Researcher: The target is a tail fiber protein, with this sequence: MKQALLTSYVKATGKRGSRIKVTGGINSAMYPFDSAISVEENHAVAAGHYVYEMNKMRGGDGRVWTITDGGSTPDTNGYAFIITLGTV

The starting nanobody, numbered sequentially along its chain, is: QVQLQESGGGLVQAGGSLRLSCAASGRNLKFFLLGWYRQAPGKERELVATISHFGSTDYADSVRGRFTIARDNAKNTVYLQMNSLNPEDTAVYYCNAYNLYGASDGPLDYWGQGTQVTVSS

Computed backbone of the complex, before any changes:
Amino acid sequence: MKQALLTSYVKATGKRGSRIKVTGGINSAMYPFDSAISVEENHAVAAGHYVYEMNKMRGGDGRVWTITDGGSTPDTNGYAFIITLGTV
Amino acid sequence: QVQLQESGGGLVQAGGSLRLSCAASGRNLKFFLLGWYRQAPGKERELVATISHFGSTDYADSVRGRFTIARDNAKNTVYLQMNSLNPEDTAVYYCNAYNLYGASDGPLDYWGQGTQVTVSS
Repeated sequence: MKQALLTSYVKATGKRGSRIKVTGGINSAMYPFDSAISVEENHAVAAGHYVYEMNKMRGGDGRVWTITDGGSTPDTNGYAFIITLGTV
Repeated sequence: QVQLQESGGGLVQAGGSLRLSCAASGRNLKFFLLGWYRQAPGKERELVATISHFGSTDYADSVRGRFTIARDNAKNTVYLQMNSLNPEDTAVYYCNAYNLYGASDGPLDYWGQGTQVTVSS
């Protein structure tokens, strides 16, 4: 089974620094932007952290989500990641 | 390949403290989510604490306020400071390194062999 995650950059506000938003099927999450690493690395590790949280909430069947592909979105403000459910 | 080696476990009286260390070799852990898990006899392994690549931490409710996770990327090491220990903390403690880039360049995560922590009353 496959799904897509979308990531996007969210600029700083008066209350919070810049972030990467990761959007899944029915929810989203925010992760701090780290200026010490590249833009691509920021999006990839944010997506990886989102998948970690998805897997933490899974039970029972021995399958886990993994990131199996990805690329920048057409507007270059974000990335799409393909996640695949399977055994590892 | 990543190899993880825990140390710092032992026997301690209730109310005491221990500091666990987990040293990695083989790879730099810069883009790994690092964590400590524990398993008491007859129970499932449970998450204790995690620390992200940018230093954000999360704790199981049972240890929040008593345990502190930290990472030292220059030493390729993650630590768990455990204070106010009680007998319910008795378990084998495992270090975990989770690759945030996914599985394309190796296993999704790596585990140490564990270190025993025993808290006497």

Modeller: Every structure and binding effect discussed here is computed, not measured.

Researcher: What happens with Y98S and Y101I, both in the binder's CDR3 loop?

Modeller: They are expected to hurt a great deal. In the starting design, Y98 lies against target Y52, and Y101 covers target E41, A44 and V45. The variant has no reliable pose, so its contacts are unknown. Removing both rings probably costs packing against the target helix.

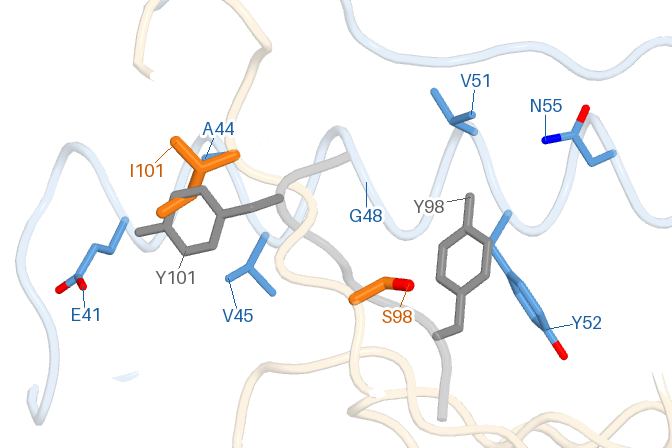
Y101I and Y98S near target E41, V45 and Y52, with old side chains gray, new ones orange and target residues blue. Each close-up shows one of several predicted models, with close polar atoms joined by dashes; the text goes by what most predictions agree on, which may be fewer bonds.

Researcher: How about L33Y in CDR1 with H53A in CDR2?

Modeller: That pair is expected to hurt. L33 normally meets target H49 and Y52, while H53 rests on target V45, and the swaps leave the binder's placement uncertain. Tyrosine may crowd one spot, or alanine may leave a gap at the other.

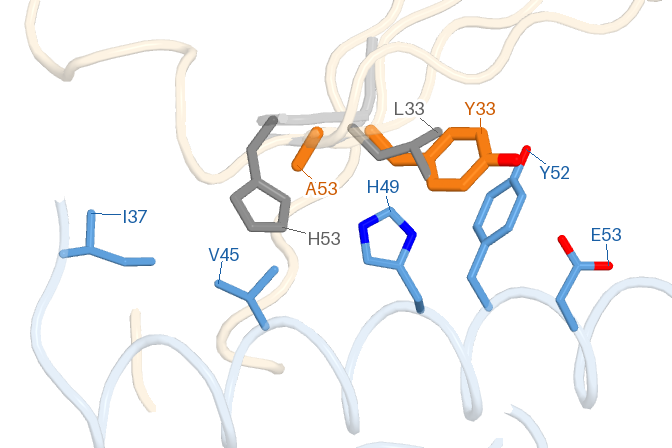
L33Y and H53A beside target V45, H49 and Y52.

Researcher: And S52G in CDR2, together with Y98E?

Modeller: This design is expected to hurt badly. Binder S52 only grazes target H49, whereas Y98 presses against target Y52. No dependable pose emerges afterwards. A charged glutamate seems a poor substitute for an aromatic ring there, though glycine could also loosen CDR2.

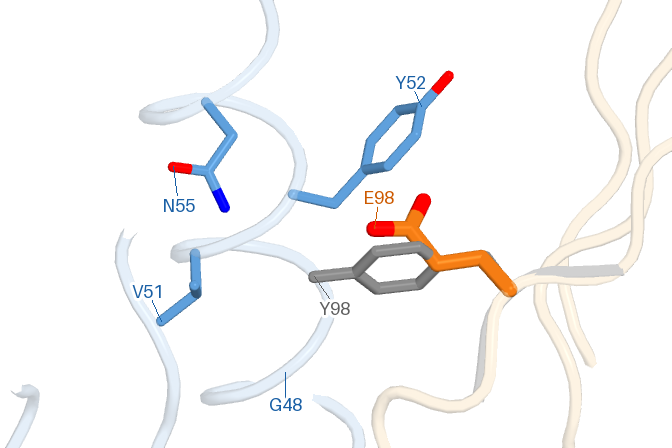
Y98E laid onto the parent's pose, near target G48, V51, Y52 and N55.

Researcher: What if the binder takes S52N and, in CDR3, L100G?

Modeller: Those should hurt severely. L100 nestles among target V45, G48 and H49, while S52 makes only its light contact. The new arrangement is unresolved. Since target G48 has no side chain, leucine plausibly fills a hollow that glycine would leave empty.

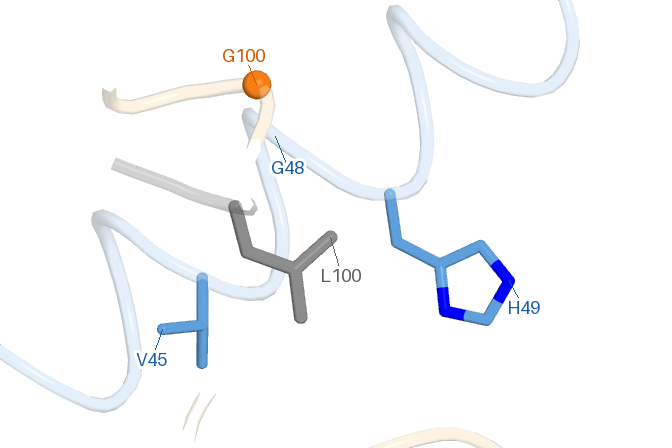
L100G superimposed on the parent's pose, with target V45, G48 and H49.

Researcher: What do F31V in CDR1 and Y98L do?

Modeller: They are predicted to hurt greatly. Beforehand, F31 spans target I37, E41 and V45, and Y98 meets target Y52. Afterwards, the binder cannot be placed reliably. Both replacements are hydrophobic, which suggests that size or shape also matters at one or both positions.

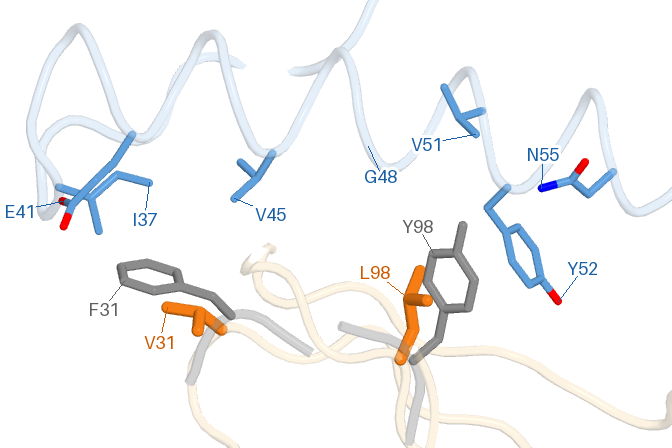
Y98L and F31V laid onto the parent's pose, beside target I37, E41, V45 and Y52.

Researcher: How does F54Y in CDR2 fare with S104G and D109E in CDR3?

Modeller: The combination is expected to help, and it becomes the parent sequence. Y54 sits against target P32 as phenylalanine does, a common pairing of aromatic ring and proline. G104 picks up a faint contact with target I67, while position 109 has no lasting contact either way. These small differences don't explain the gain.

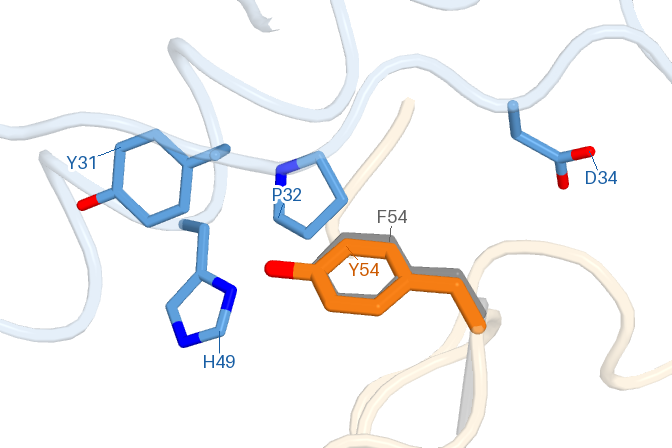
F54Y near target Y31, P32, D34 and H49.

Researcher: From that parent sequence, what about F31P with G102A in CDR3?

Modeller: It is expected to hurt substantially. The parent's F31 covers target I37, E41 and V45, and G102 just brushes target I67. The variant has no trustworthy pose. Proline removes the aromatic surface and may distort CDR1, but this design cannot separate the swaps.

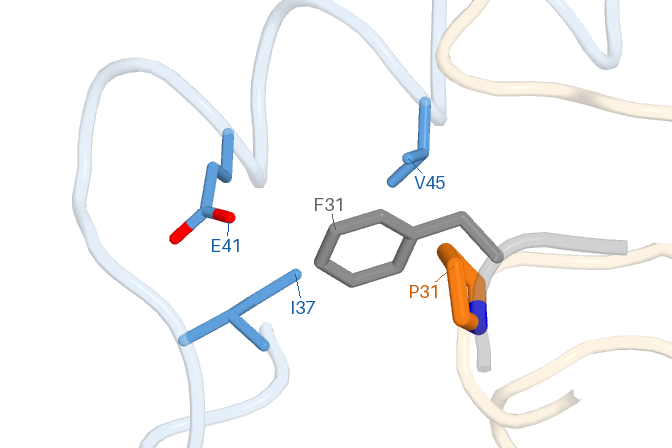
F31P beside target I37, E41 and V45.

Researcher: Suppose L33W comes with A103K in CDR3.

Modeller: That should hurt a lot. In the parent, L33 leans on target Y52 and A103 skims target I67, but the new contacts are uncertain. Tryptophan may be too bulky, and lysine would bring a charge near a hydrophobic side chain.

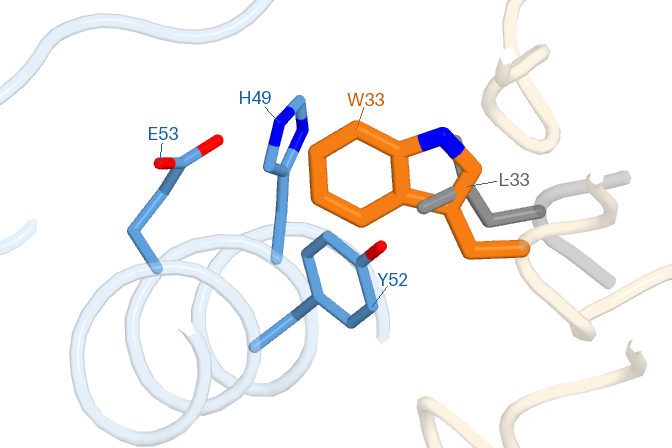
L33W with target H49, Y52 and E53.

Researcher: What is the prediction for Y54F and Y98V?

Modeller: They are expected to hurt heavily. Y54 on target P32 and Y98 on target Y52 give way to an undefined pose. Since the starting design accommodates F54, suspicion falls mainly on valine, which may be too short to replace the ring at 98.

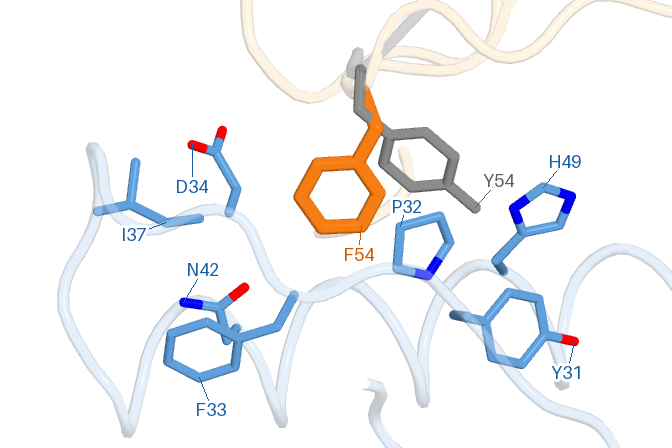
Y54F among target Y31, P32, D34 and H49.

Researcher: And the binder swaps S52R and A103V?

Modeller: These are expected to hurt. Light touches become closer contacts: R52 lies against target H49 and hydrogen bonds to it, and V103 presses on target I67. Binder L108 also settles against target T66. The added contacts don't account for the poorer prediction.

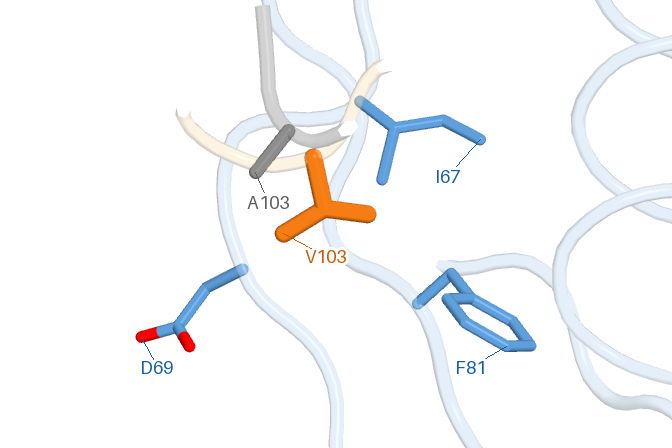
A103V near target I67, D69 and F81.

Researcher: What about H53F with the CDR3 swaps A103S and L108S?

Modeller: Together they should hurt markedly. In the parent, H53 rests on target V45, A103 grazes target I67, and L108 skirts target V64, W65 and T66. No clear pose remains. The serines may give up weak hydrophobic contact, or phenylalanine may fit poorly in place of the smaller, polar histidine.

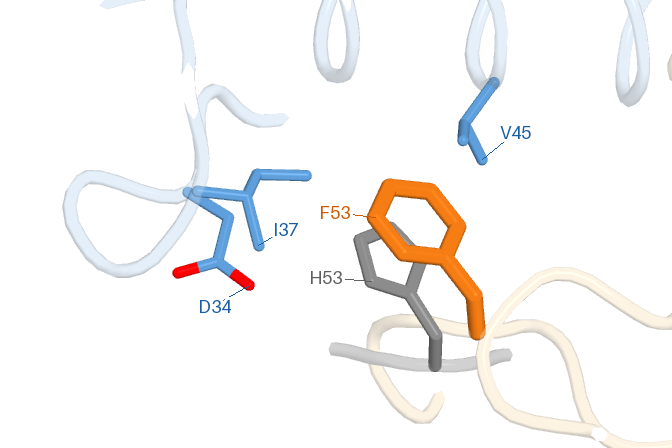
H53F beside target D34, I37 and V45.

Researcher: How do Y101V and G104A compare with the parent sequence?

Modeller: They are expected to make little difference, so the parent sequence stays. V101 keeps target V45 but gives up the tyrosine's packing against E41 and A44, and A104 loses the faint touch on target I67. The ring at 101 appears dispensable here, which points toward Y98S as the larger problem in the first design.

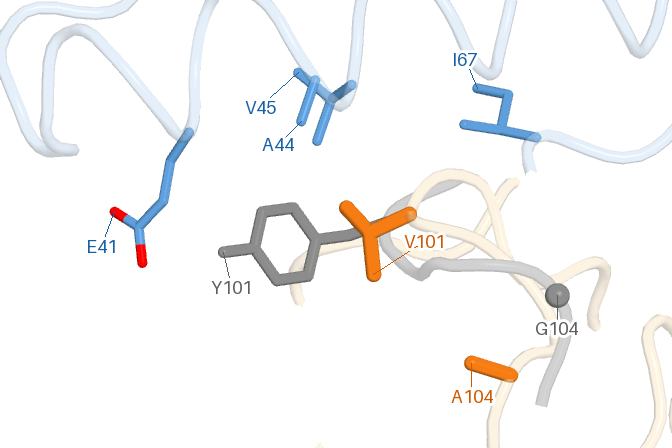
Y101V and G104A with target E41, A44, V45 and I67.

Researcher: What comes of L33M plus L100K?

Modeller: This pair is predicted to hurt sharply. The parent has L33 against target Y52 and L100 against target V45 and H49, while the variant's position is unclear. Burying lysine's charge in the leucine's place is a likely cost, although methionine may contribute.

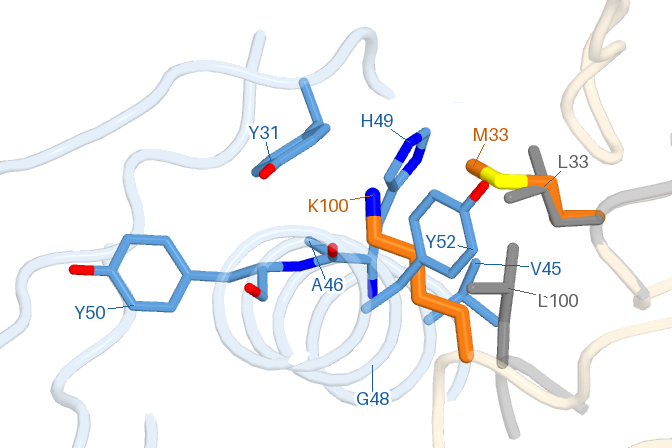
L100K and L33M overlaid on the parent's pose, near target V45, G48, H49 and Y52.

Researcher: And Y54L with L100I?

Modeller: They are expected to hurt a great deal. Neither Y54's contact with target P32 nor L100's with target V45 and H49 can be traced in the variant, which lacks a reliable pose. Position 54 loses its flat ring, and isoleucine branches closer to the backbone than leucine. Either change of shape could spoil the fit.

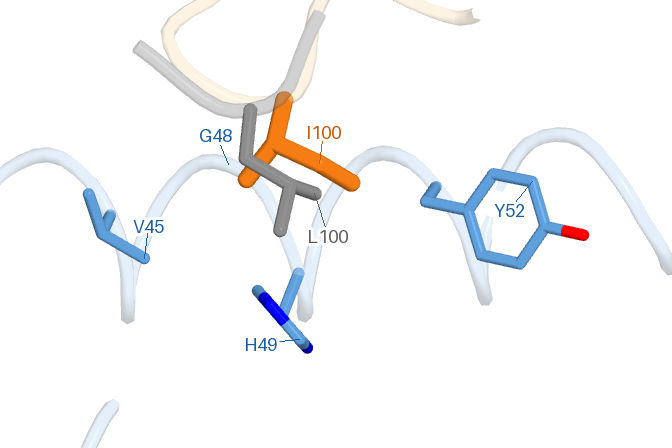
L100I beside target V45, G48, H49 and Y52.

Researcher: What happens when L33V accompanies G102A?

Modeller: This is expected to help, and both swaps enter the parent sequence. V33 still meets target Y52, and A102 still only brushes target I67. Elsewhere, binder Y54 gains packing against target H49 and Y98 gains a hydrogen bond to target N55, while Y101 eases off target V45. The smaller valine may let its neighbors settle differently, though the credit belongs to the pair. G102A's presence here also makes proline the likelier culprit in the F31P design.

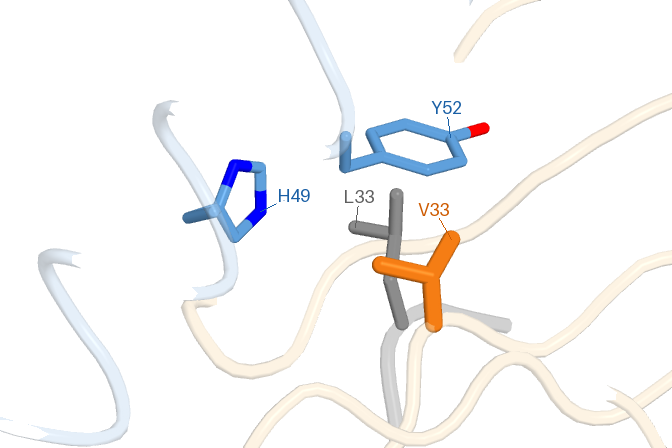
L33V next to target H49 and Y52.

Researcher: What about T50A in CDR2 and D105G in CDR3?

Modeller: They are expected to help greatly, giving a new parent sequence. Position 50 grazes target Y52 before and after, and position 105 has no persistent contact in either form. However, binder A102 now sits firmly against target I67. Removing a charge and adding flexibility may let CDR3 settle, but the contacts explain little of so large a gain, and neither swap is isolated.

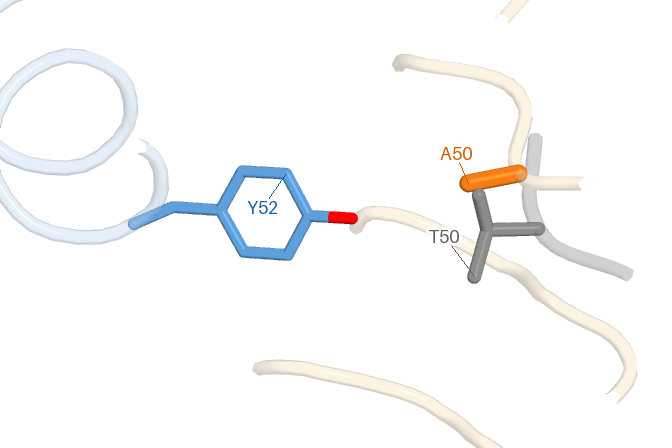
T50A beside target Y52.

Researcher: How does that parent respond to Y54R and L108S?

Modeller: The swaps should hurt severely. Y54's packing against target Y31, P32 and H49 is exchanged for a salt bridge from R54 to target D34, and S108 loses the light contact with target V64 and T66. Binder L100 gains target Y52, and Y101 packs and hydrogen bonds with target E40. Apparently these additions cannot repay the lost packing.

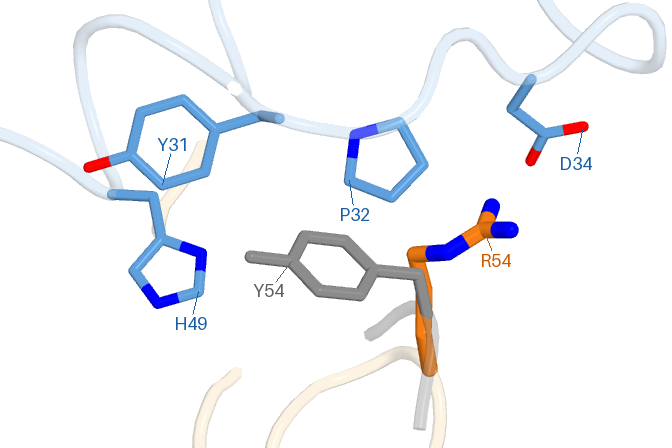
Y54R with target Y31, P32, D34 and H49.

Researcher: What if the swaps are Y54F and Y98F?

Modeller: That is expected to hurt badly. In the parent, Y54 lies among target Y31, P32 and H49, while Y98 meets target Y52 and hydrogen bonds to N55. The pose becomes uncertain even though both rings remain. Only the hydroxyls are removed, so at least one seems important, perhaps through the bond to target N55.

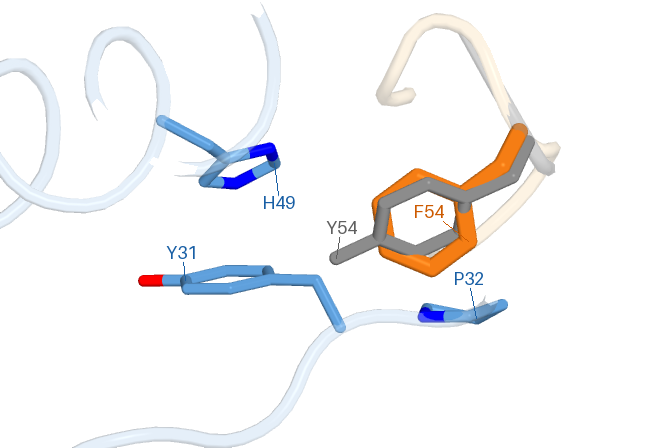
Y54F laid onto the parent's pose, beside target Y31, P32 and H49.

Researcher: And V33G, Y54F and L108V together?

Modeller: They are predicted to hurt heavily. The parent's V33 rests on target Y52, Y54 on target Y31, P32 and H49, and L108 lightly on target V64 and T66. The variant cannot be positioned with confidence. Each swap trims a side chain, and glycine may leave a cavity beside target Y52.

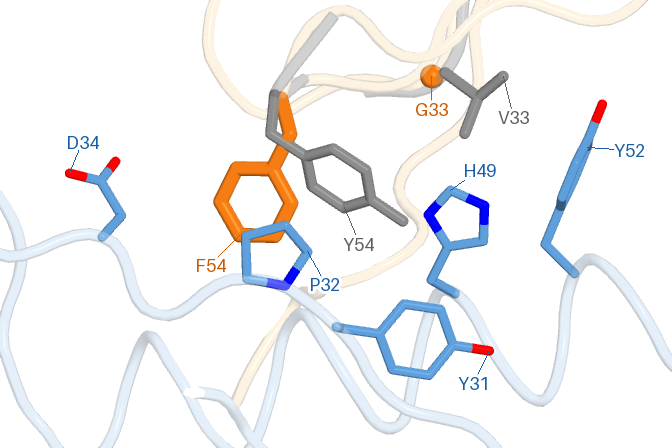
Y54F and V33G superimposed on the parent's pose, near target Y31, P32, H49 and Y52.

Researcher: Which design comes out best overall?

Modeller: The one carrying L33V, T50A, F54Y, G102A, S104G, D105G and D109E. Together these are expected to help greatly relative to the start, and the interface is modelled with confidence. Its sequence is: QVQLQESGGGLVQAGGSLRLSCAASGRNLKFFVLGWYRQAPGKERELVAAISHYGSTDYADSVRGRFTIARDNAKNTVYLQMNSLNPEDTAVYYCNAYNLYAAGGGPLEYWGQGTQVTVSS

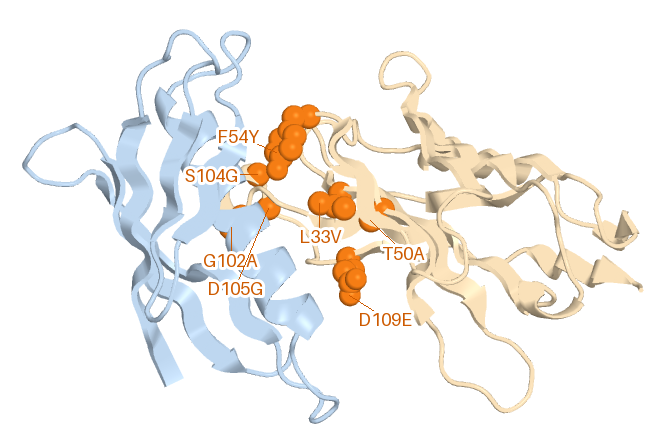
The whole final complex, with the target pale blue, the binder pale orange and side chains that differ from the start as orange spheres.

Researcher: So what does this target want from a binder?

Modeller: The predictions favor closely fitted aromatic and hydrophobic side chains along the target's helical face from E41 to K56. That means binder F31 over target I37, E41 and V45, H53 on target V45, and L100 against target V45, G48 and H49. They favor tyrosine at 98, reaching target Y52 and N55, and at 54, against target Y31, P32 and H49. Binder D58 adds a salt bridge to target K56, though no swap tests it.

Small residues are favored nearby: valine at 33 against target Y52, alanine at 102 against target I67, alanine at 50, and glycines at 104 and 105. Binder Y101 also lies on the helix, but its position seems to tolerate valine.

The predictions disfavor designs that replace Y98, L100 or F31, remove the ring at 54, or put a bulky residue or glycine at 33. Because the swaps come in groups, these preferences are inferences. An extra hydrogen bond or salt bridge is not enough reason to expect tighter binding, especially when it comes at the price of aromatic packing.